# A minibinder at the surface of a Prevotella phosphohydrolase

The starting design is a 63-residue minibinder with three helices, set against a metal-dependent phosphohydrolase from Prevotella.

Target sequence, possibly one domain of the protein: MINLNELREKATQIAIKVHKGQVDKGGHDYIYHPLRVEAKSNSFEEKIVALLHDTVEDGGIAAEYLLMLGFPQNIVNTVLAVSRREEEDYFDFIQRCKENPIGRVVKICDLEDNMDITRLNELTEKDIN

Starting binder sequence: QKLSPSEFQRVYIVVAKYIVNYLLQPPSSSGNPKQEFKEGFTKEEQDVIEEEREFRRRYRRRR

Predicted structure:
């Protein structure tokens, strides 16, 4: 039997490493975004994908590496599904997320955190210019 | 094209909520679901979602 909580802890450590030194729009450490997305989700599979959802695009993590570490194929496939591809149409990307039961939930949680961050950040005329 | 920062944020929130509602609906069994979804946005709304995403990517890469 796969211990999904052990995999969630492993995913947390991967996300911490990958996002070290990255910041969000408010200047806070980027790692708090995947942690908040994970907290919004319910199942362990959703939490693992939430923690890893930005590691492929920005962190260069390969699917083969995740498989080698013991993440099951369905979780790895879901991380890939929620990772937008180079030059991919945004609405094609959203449709791909929708068609994955785990990825759909994670993308909803991701958008909710992005909205929270947008409401909290203030734009000024200096920031636009 | 003419959006102030506060207008940009308001449009983004509207678009993001629409996307969340789309994701909450069960998959359609007919028609062209992606085309119907995309046609629910003005060009301005489509541009806002792409621009906001690009902003987030730039901030992630500033370090």
């Amino acid at each position: 039997m796969i211990n999904l909580n052990e995999l969630r802890e492993k995913a947390t450590q991967i996300a911490i490493k990958v996002h070290k030194g990255q910041v969000d729009k408010g200047g806070h450490d980027y790692i708090y975004h995947p942690l908040r997305v994970e907290a919004k989700s319910n199942s362990f599979e959703e939490k693992i994908v939430a923690l890893l959802h930005d590691t492929v695009e920005d962190g260069g993590i390969a699917a083969e590496y995740l498989l080698m570490l013991g993440f099951p194929q369905n979780i790895v496939n879901t991380v890939l599904a929620v990772s937008r591809r180079e030059e991919e149409d945004y609405f094609d990307f959203i449709q791909r997320c929708k068609e994955n039961p785990i990825g759909r939930v994670v993308k909803i949680c991701d958008l909710e955190d992005n909205m929270d961050i947008t409401r909290l950040n203030e734009l000024t005329e200096k920031d636009i210019n | 094209q003419k959006l102030s920062p506060s207008e940009f944020q308001r449009v983004y929130i509207v678009v993001a909520k629409y996307i969340v509602n789309y994701l909450l609906q069960p998959p359609s069994s007919s028609g062209n679901p992606k085309q119907e979804f995309k046609e629910g946005f003005t060009k301005e709304e489509q541009d806002v979602i792409e621009e906001e995403r690009e902003f987030r990517r730039r901030y992630r890469r500033r370090r």

Binder helix 1 lies across a helical target surface that includes Ile94, Ile108, Leu111 and Met115. Helix 2 covers target Phe91, and helix 3 reaches toward the target loops carrying Arg84 and Lys25.

All structures and binding effects here are inferred by computation, not observed. Each design mutates the running best, which at first is the starting design.

## The loop after helix 1 and charged contacts

What does P27L do in the loop after helix 1?

Result: P27L is predicted to stabilize the complex and joins the running best. Binder Pro27 only grazes target Lys98, whereas leucine rests against both Lys98 and Glu99. The carbon stems of these charged residues probably give it a useful nonpolar surface.

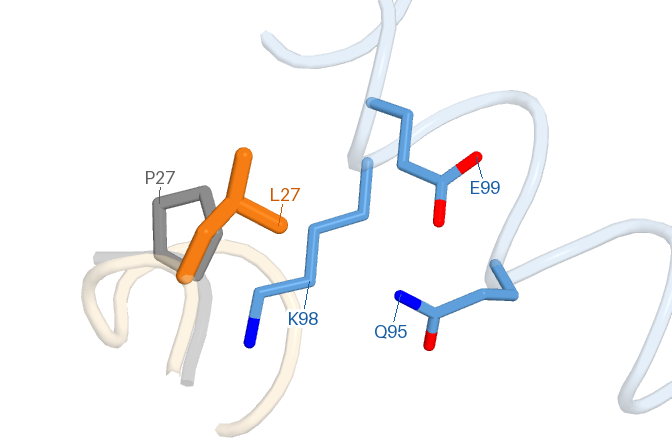
P27L beside target Gln95, Lys98 and Glu99, with the old side chain gray, the new one orange and target residues blue. Here and below, any dashes link polar atoms that lie close in one sampled model; the description keeps to bonds found in a majority of the models.

How does K17Q fare in helix 1?

Result: K17Q is computed to be neutral and is not kept. Binder Lys17 touches target Met115 and lies near the similarly charged Arg119. Glutamine retains the Met115 contact without the charge, so any repulsion seems to cost little.

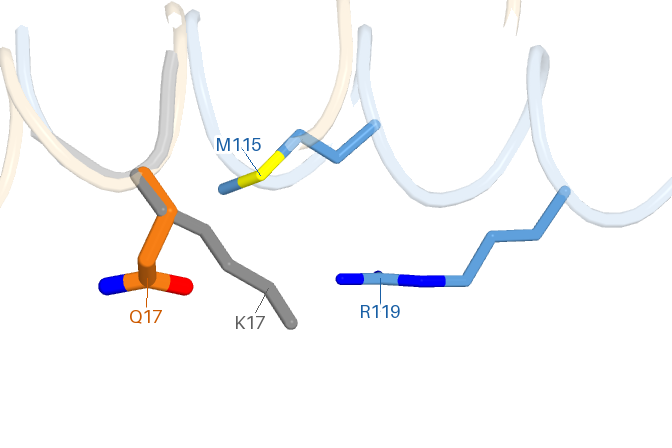
K17Q with target Met115 and Arg119.

What follows from R60K, late in helix 3?

Result: The modelled interface fares about the same, and Arg60 stays. Both side chains form salt bridges with target Asp54 and Asp58. Lysine gives up the hydrogen bond to target Tyr30, while its backbone bonds to that of Val23. Either positive residue appears adequate beside this acidic patch.

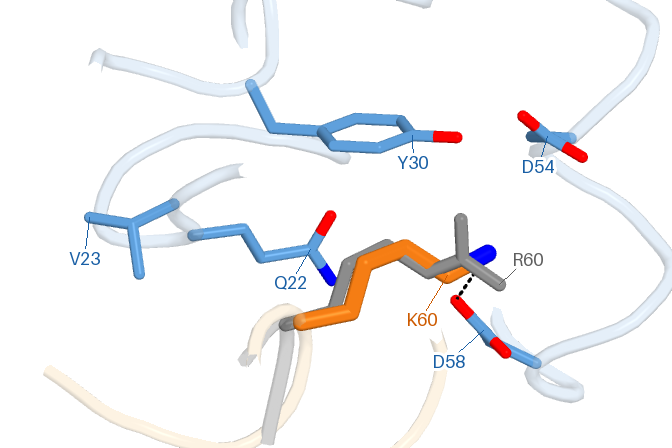
R60K among target Gln22, Val23, Tyr30, Asp54 and Asp58.

What happens with E50F in helix 3?

Result: Predicted stability is about unchanged, so E50F is set aside. Binder Glu50 pairs with target Arg84, while phenylalanine lies against Arg84 and Tyr90. The new packing may roughly repay the lost salt bridge, though contacts around target Phe91 also rearrange.

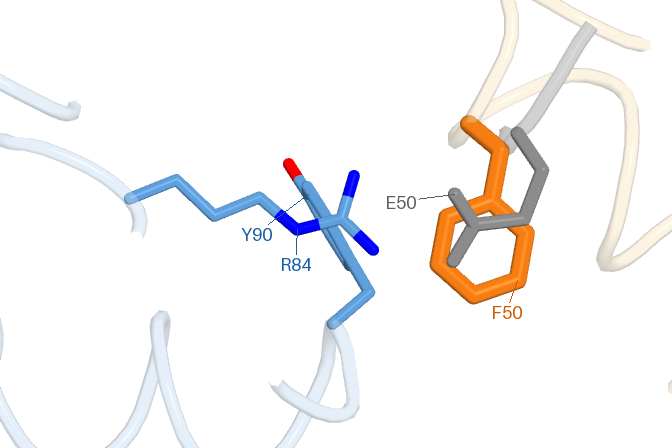
E50F next to target Arg84 and Tyr90.

## Along helices 1 and 3

What does L23D do near the end of helix 1?

Result: L23D is computed to be strongly unfavorable and is dropped. Binder Leu23 nestles among target Ile94, Lys98, Lys107 and Ile108. With aspartate, the binder cannot be placed reliably, so its new contacts are unknown. A short, charged side chain is probably a poor substitute in a site that rewards nonpolar packing, despite the nearby lysines.

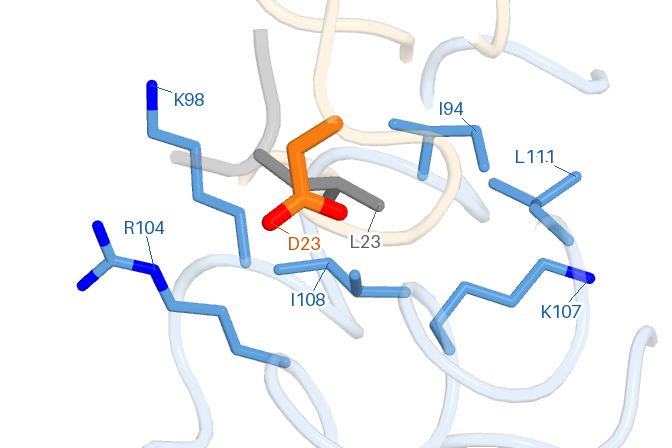
The L23D variant laid onto the earlier pose, with target Ile94, Lys98, Arg104, Lys107, Ile108 and Leu111.

How does helix 1 take K17Y?

Result: The modelled interface holds level, and Lys17 remains. Tyrosine removes the positive charge near target Arg119 but only brushes Met115. Together with K17Q, this suggests a tolerant position.

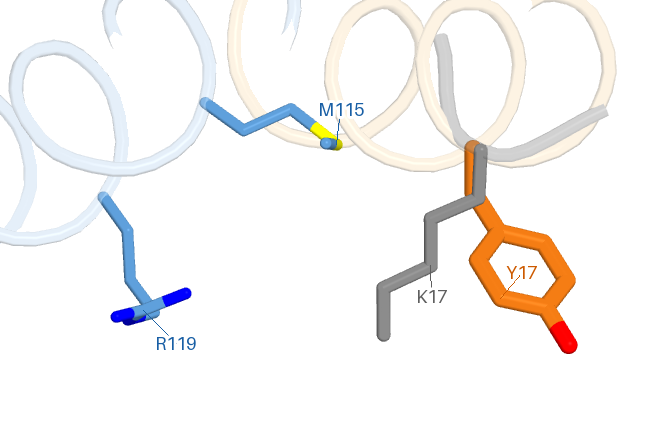
K17Y with target Met115 and Arg119.

What is the effect of Y59H in helix 3?

Result: Y59H is predicted to destabilize the complex and is discarded. Binder Tyr59 lies along target Val23, Asp24 and Lys25, while histidine makes only glancing contact with Gln22 and Val23. The smaller ring likely covers this loop less well, even though binder Phe55 now reaches Lys25.

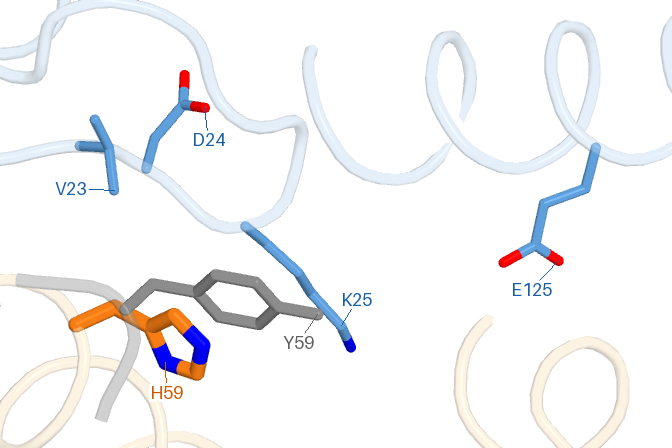
Y59H with target Val23, Asp24, Lys25 and Glu125.

What comes of Y22W in helix 1?

Result: Y22W is computed to make little difference, so Tyr22 stays. Tryptophan keeps the packing and backbone hydrogen bond with target Lys98 but loses tyrosine's contact with Ile94 and hydrogen bond to Gln95. The binder also shifts, bringing its Ile19 against target Phe91, which may offset those losses.

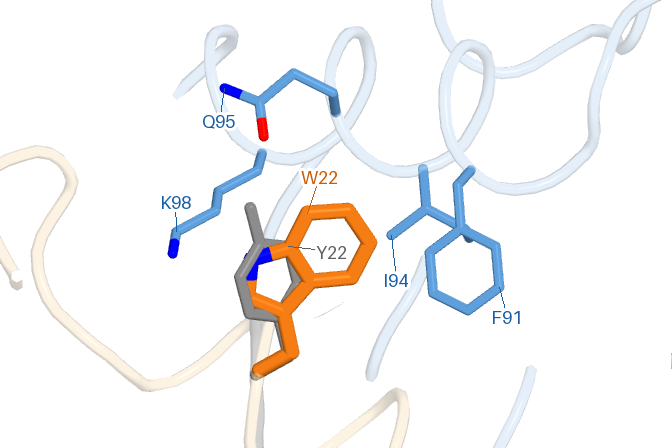
Y22W beside target Phe91, Ile94, Gln95 and Lys98.

How does Y12M+E50Y fare, spanning helices 1 and 3?

Result: The modelled interface deteriorates, and neither mutation is kept. Binder Tyr12 rests on target Asn114, Met115 and Thr118, and binder Glu50 pairs with target Arg84. Neither replacement holds a lasting target contact. Both losses could matter, and this design cannot separate them.

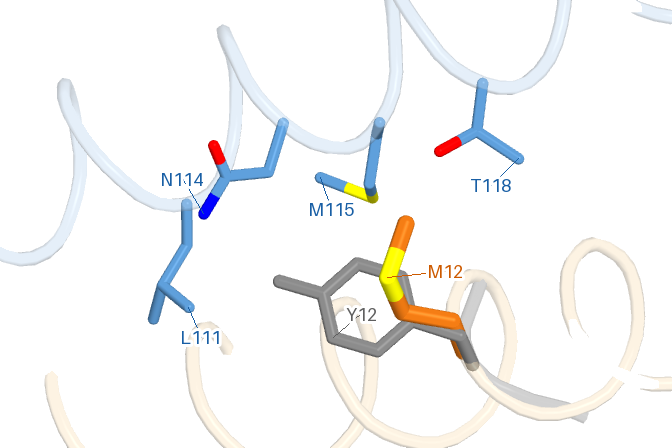
Y12M with target Leu111, Asn114, Met115 and Thr118.

What does Q9R do early in helix 1?

Result: Q9R leaves predicted stability much the same and is not adopted. Arginine keeps glutamine's contacts with target Thr118 and Glu122, reaches Asn121 and forms a salt bridge with Glu125. The extra contacts bring no clear gain, perhaps because water competes for these polar groups.

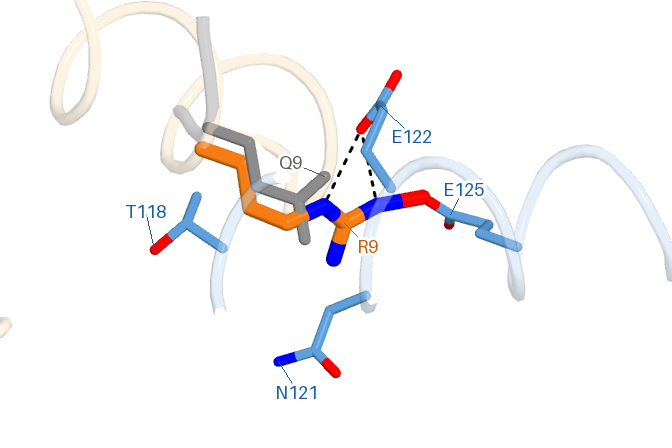
Q9R near target Thr118, Asn121, Glu122 and Glu125.

What happens when helix 1 carries Y22E?

Result: Y22E is computed to be unfavorable, and the running best stands. Glutamate forms a salt bridge with target Lys98 and keeps the backbone bond to it. However, the ring's packing against Ile94 and Lys98 disappears, along with the hydrogen bond to Gln95. Since tryptophan is tolerated, aromatic bulk seems more useful here than a charge pair.

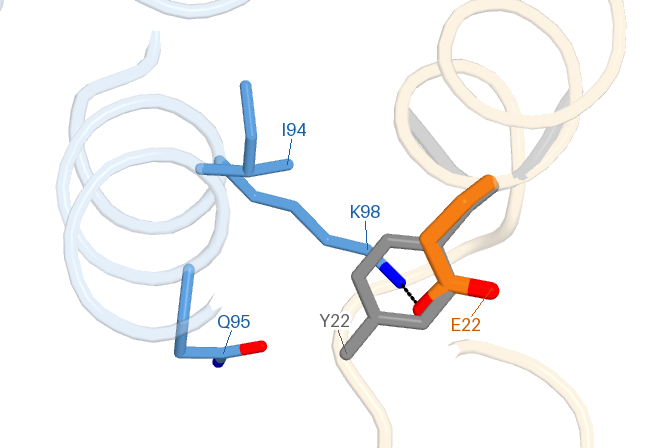
Y22E beside target Ile94, Gln95 and Lys98.

## Helix 2 and its partners in helix 1

How does K34S affect helix 2?

Result: The modelled interface improves, and K34S is carried forward alongside P27L. Binder Lys34 touches target Phe91 and Gln95 and forms a salt bridge with Asp92. Serine hydrogen-bonds to Asp92 and still touches Gln95. Binder Pro33 now meets Gln95 too, and the backbone of binder Pro26 bonds to target Lys98. The small side chain may let this region settle closer.

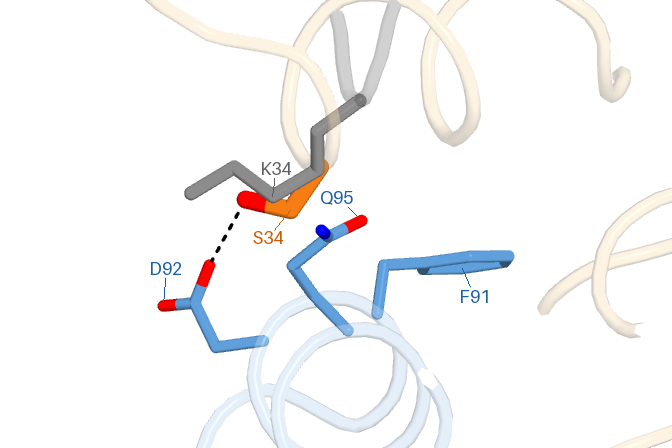
K34S with target Phe91, Asp92 and Gln95.

What does Y22I+S34F do across helices 1 and 2?

Result: The pair is predicted to destabilize the complex greatly and is rejected. Of tyrosine's contacts, binder Ile22 retains only the backbone bond to target Lys98. Binder Phe34 spreads over target Phe91, Ile94, Gln95 and Lys98 but loses serine's hydrogen bond to Asp92. Its ring apparently cannot make up for what is lost, though neither mutation can be blamed alone.

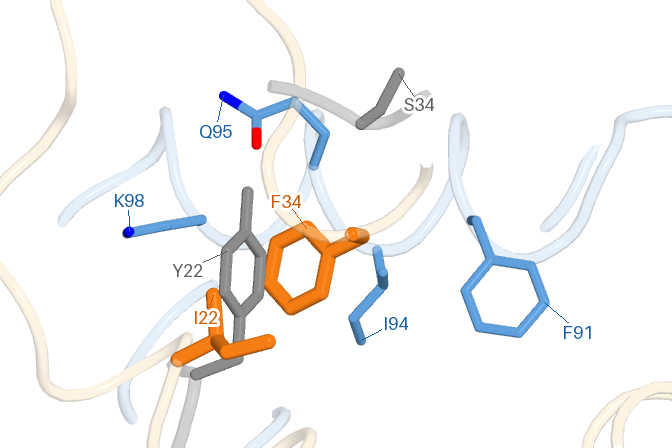
Y22I+S34F with target Phe91, Ile94, Gln95 and Lys98, the old binder laid onto the new pose.

What about Q9I+F41Q, in helix 1 and the loop after helix 2?

Result: This design is computed to be highly unfavorable and is not kept. Binder position 9 still touches target Thr118 and Glu122, and position 41 still touches Phe91, so these contacts do not explain the drop. Glutamine may be a poorer partner for an aromatic ring, and binder Glu52 loses its salt bridge to target Lys25, but the cause remains unresolved.

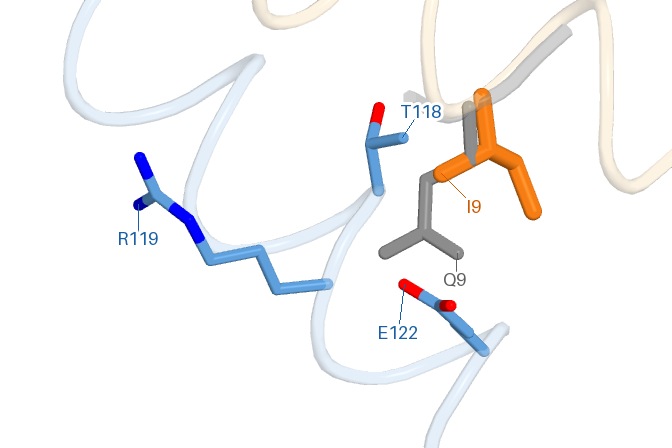
Q9I near target Thr118, Arg119 and Glu122.

## Helix 1 and the surrounding contacts

What is the effect of I19T in helix 1?

Result: I19T is computed to be neutral, leaving the running best unchanged. Like isoleucine, threonine touches target Ile94 and Leu111, but it replaces packing against Tyr90 with a hydrogen bond. The exchange appears roughly even.

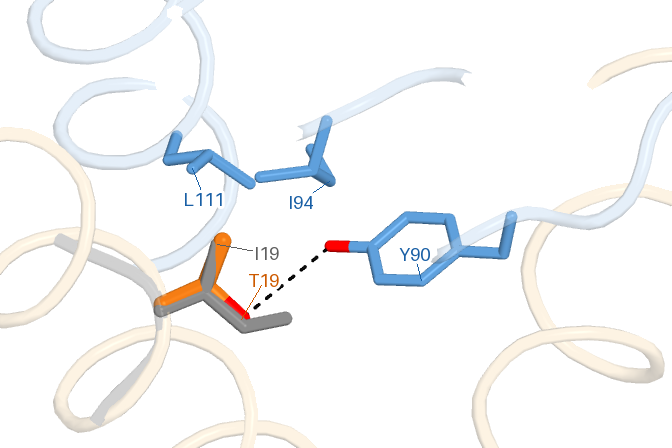
I19T among target Tyr90, Ile94 and Leu111.

How does Y18K+I19T fare at adjacent positions of helix 1?

Result: Y18K+I19T is computed to be favorable, and both mutations enter the running best. Binder Thr19 makes the same contacts as in the previous design, while neither tyrosine nor lysine at position 18 holds onto the target. Farther away, binder Arg53 gains hydrogen bonds to the backbone of target Arg85 and Glu86. Because I19T alone is neutral, the gain points to Y18K, at least alongside Thr19. No direct contact explains it.

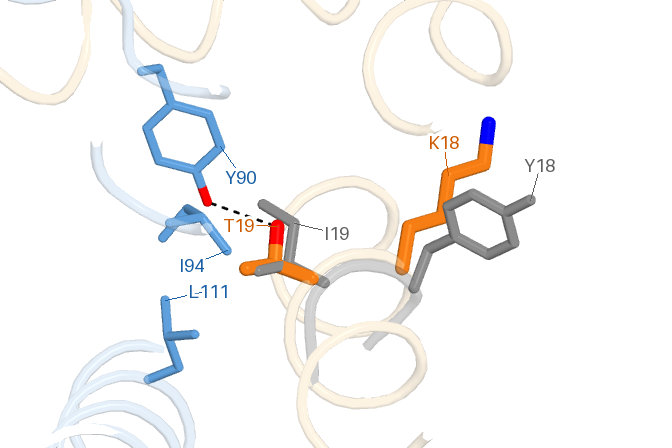
Y18K+I19T with target Tyr90, Ile94 and Leu111.

What follows from I13L+Q25N, in helix 1 and the next loop?

Result: The modelled interface is about as good as before, and the pair is set aside. Leucine meets target Met115, Thr118 and Arg119 just as isoleucine does. Binder position 25 bonds to target Lys98 and Arg104 through its backbone, which plausibly makes a shorter side chain easy to accept.

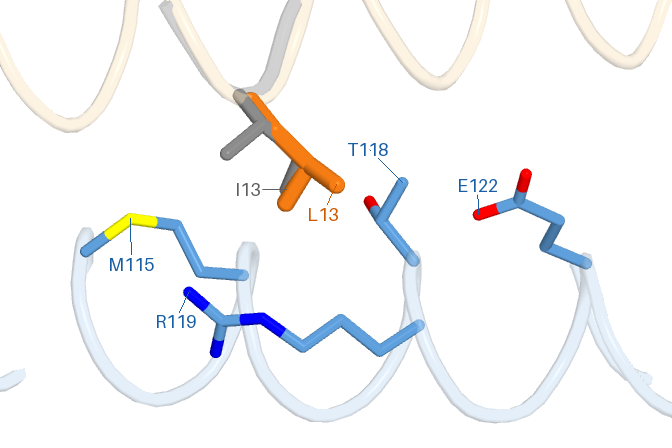
I13L with target Met115, Thr118, Arg119 and Glu122.

What does F41E+R56E do in helix 3 and the loop before it?

Result: The modelled interface deteriorates sharply, and both mutations are dropped. Binder Arg56 hydrogen-bonds to target Asn114, whereas Glu56 loses that bond and sits near the negative Asp54. Binder Glu41 still touches target Phe91 but offers a charge in place of a ring. Repulsion and poorer nonpolar packing are both plausible causes, and their shares are unknown.

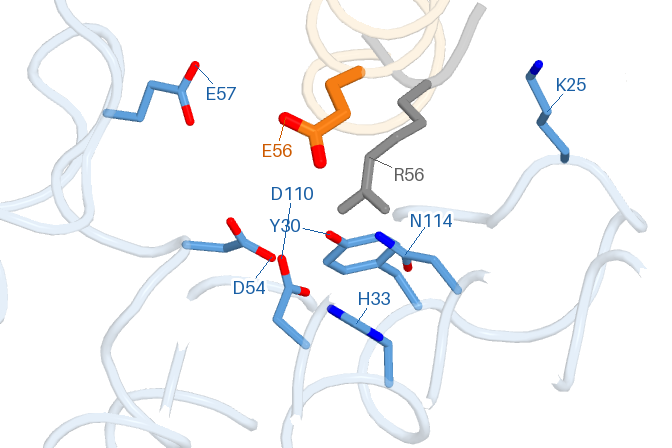
R56E with target Lys25, Tyr30, His33, Asp54, Glu57, Asp110 and Asn114.

How does the end of helix 1 respond to L23P?

Result: L23P is predicted to destabilize the complex severely, so Leu23 stays. Proline makes a backbone bond to target Lys98 but loses leucine's packing against Ile94, Lys98, Arg104, Lys107 and Ile108. Neighbouring binder Tyr22 also loses its hydrogen bonds and its contact with Ile94. Proline lacks a backbone amide hydrogen and may distort the helix end as well as vacating the site.

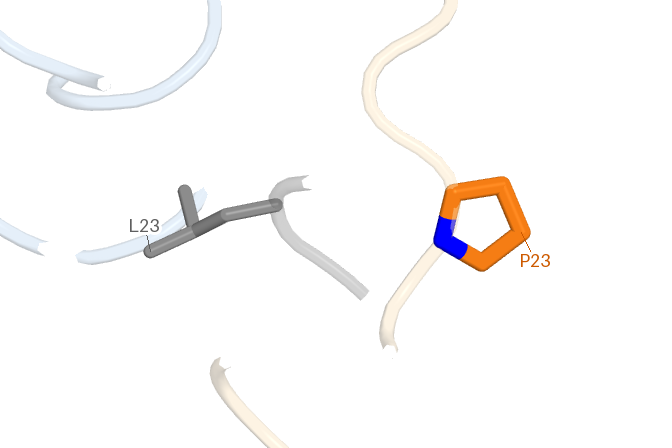
L23P, with the old binder laid onto the new pose.

## The whole interface

The best design overall is P27L+K34S+Y18K+I19T. It is computed to be far more favorable than the start, and its interface is predicted with confidence.

Final binder sequence: QKLSPSEFQRVYIVVAKKTVNYLLQPLSSSGNPSQEFKEGFTKEEQDVIEEEREFRRRYRRRR

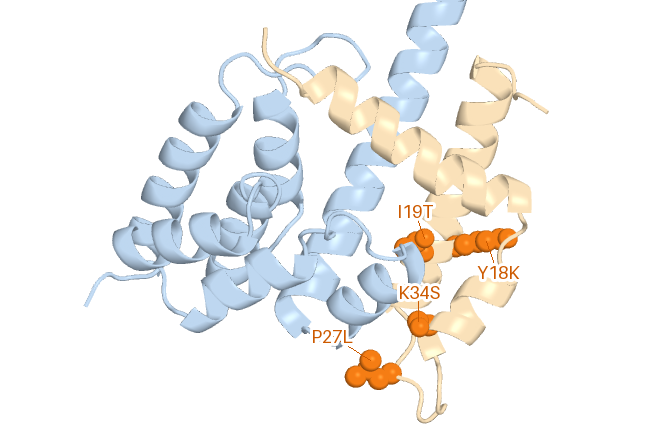
The final complex, with the target pale blue, the binder pale orange and side chains that differ from the start as orange spheres.

The predictions favor a binder whose first helix lays nonpolar side chains over target Ile94, Ile108, Leu111 and Met115. The clearest preferences are leucine at binder position 23 and an aromatic ring at 22, with nearby backbone groups bonding to target Lys98 and Arg104. Leucine at binder position 27 extends this packing, and a small hydrogen-bonding serine at 34 suits target Asp92. Tyrosine is preferred to histidine at binder position 59, and lysine at 18 is favored in the company of Thr19.

Binder Tyr12, Phe41 and Arg56 are prudent to retain, although the evidence comes only from paired mutations. Positions 9, 13, 17, 25, 50 and 60 each accept at least one substitution with little predicted effect.

The predictions argue against aspartate or proline at 23 and glutamate at 22. More tentatively, they disfavor polar replacements for Phe41 and a negative charge at 56, near target Asp54. They favor preserving the leucine and aromatic packing over adding salt bridges.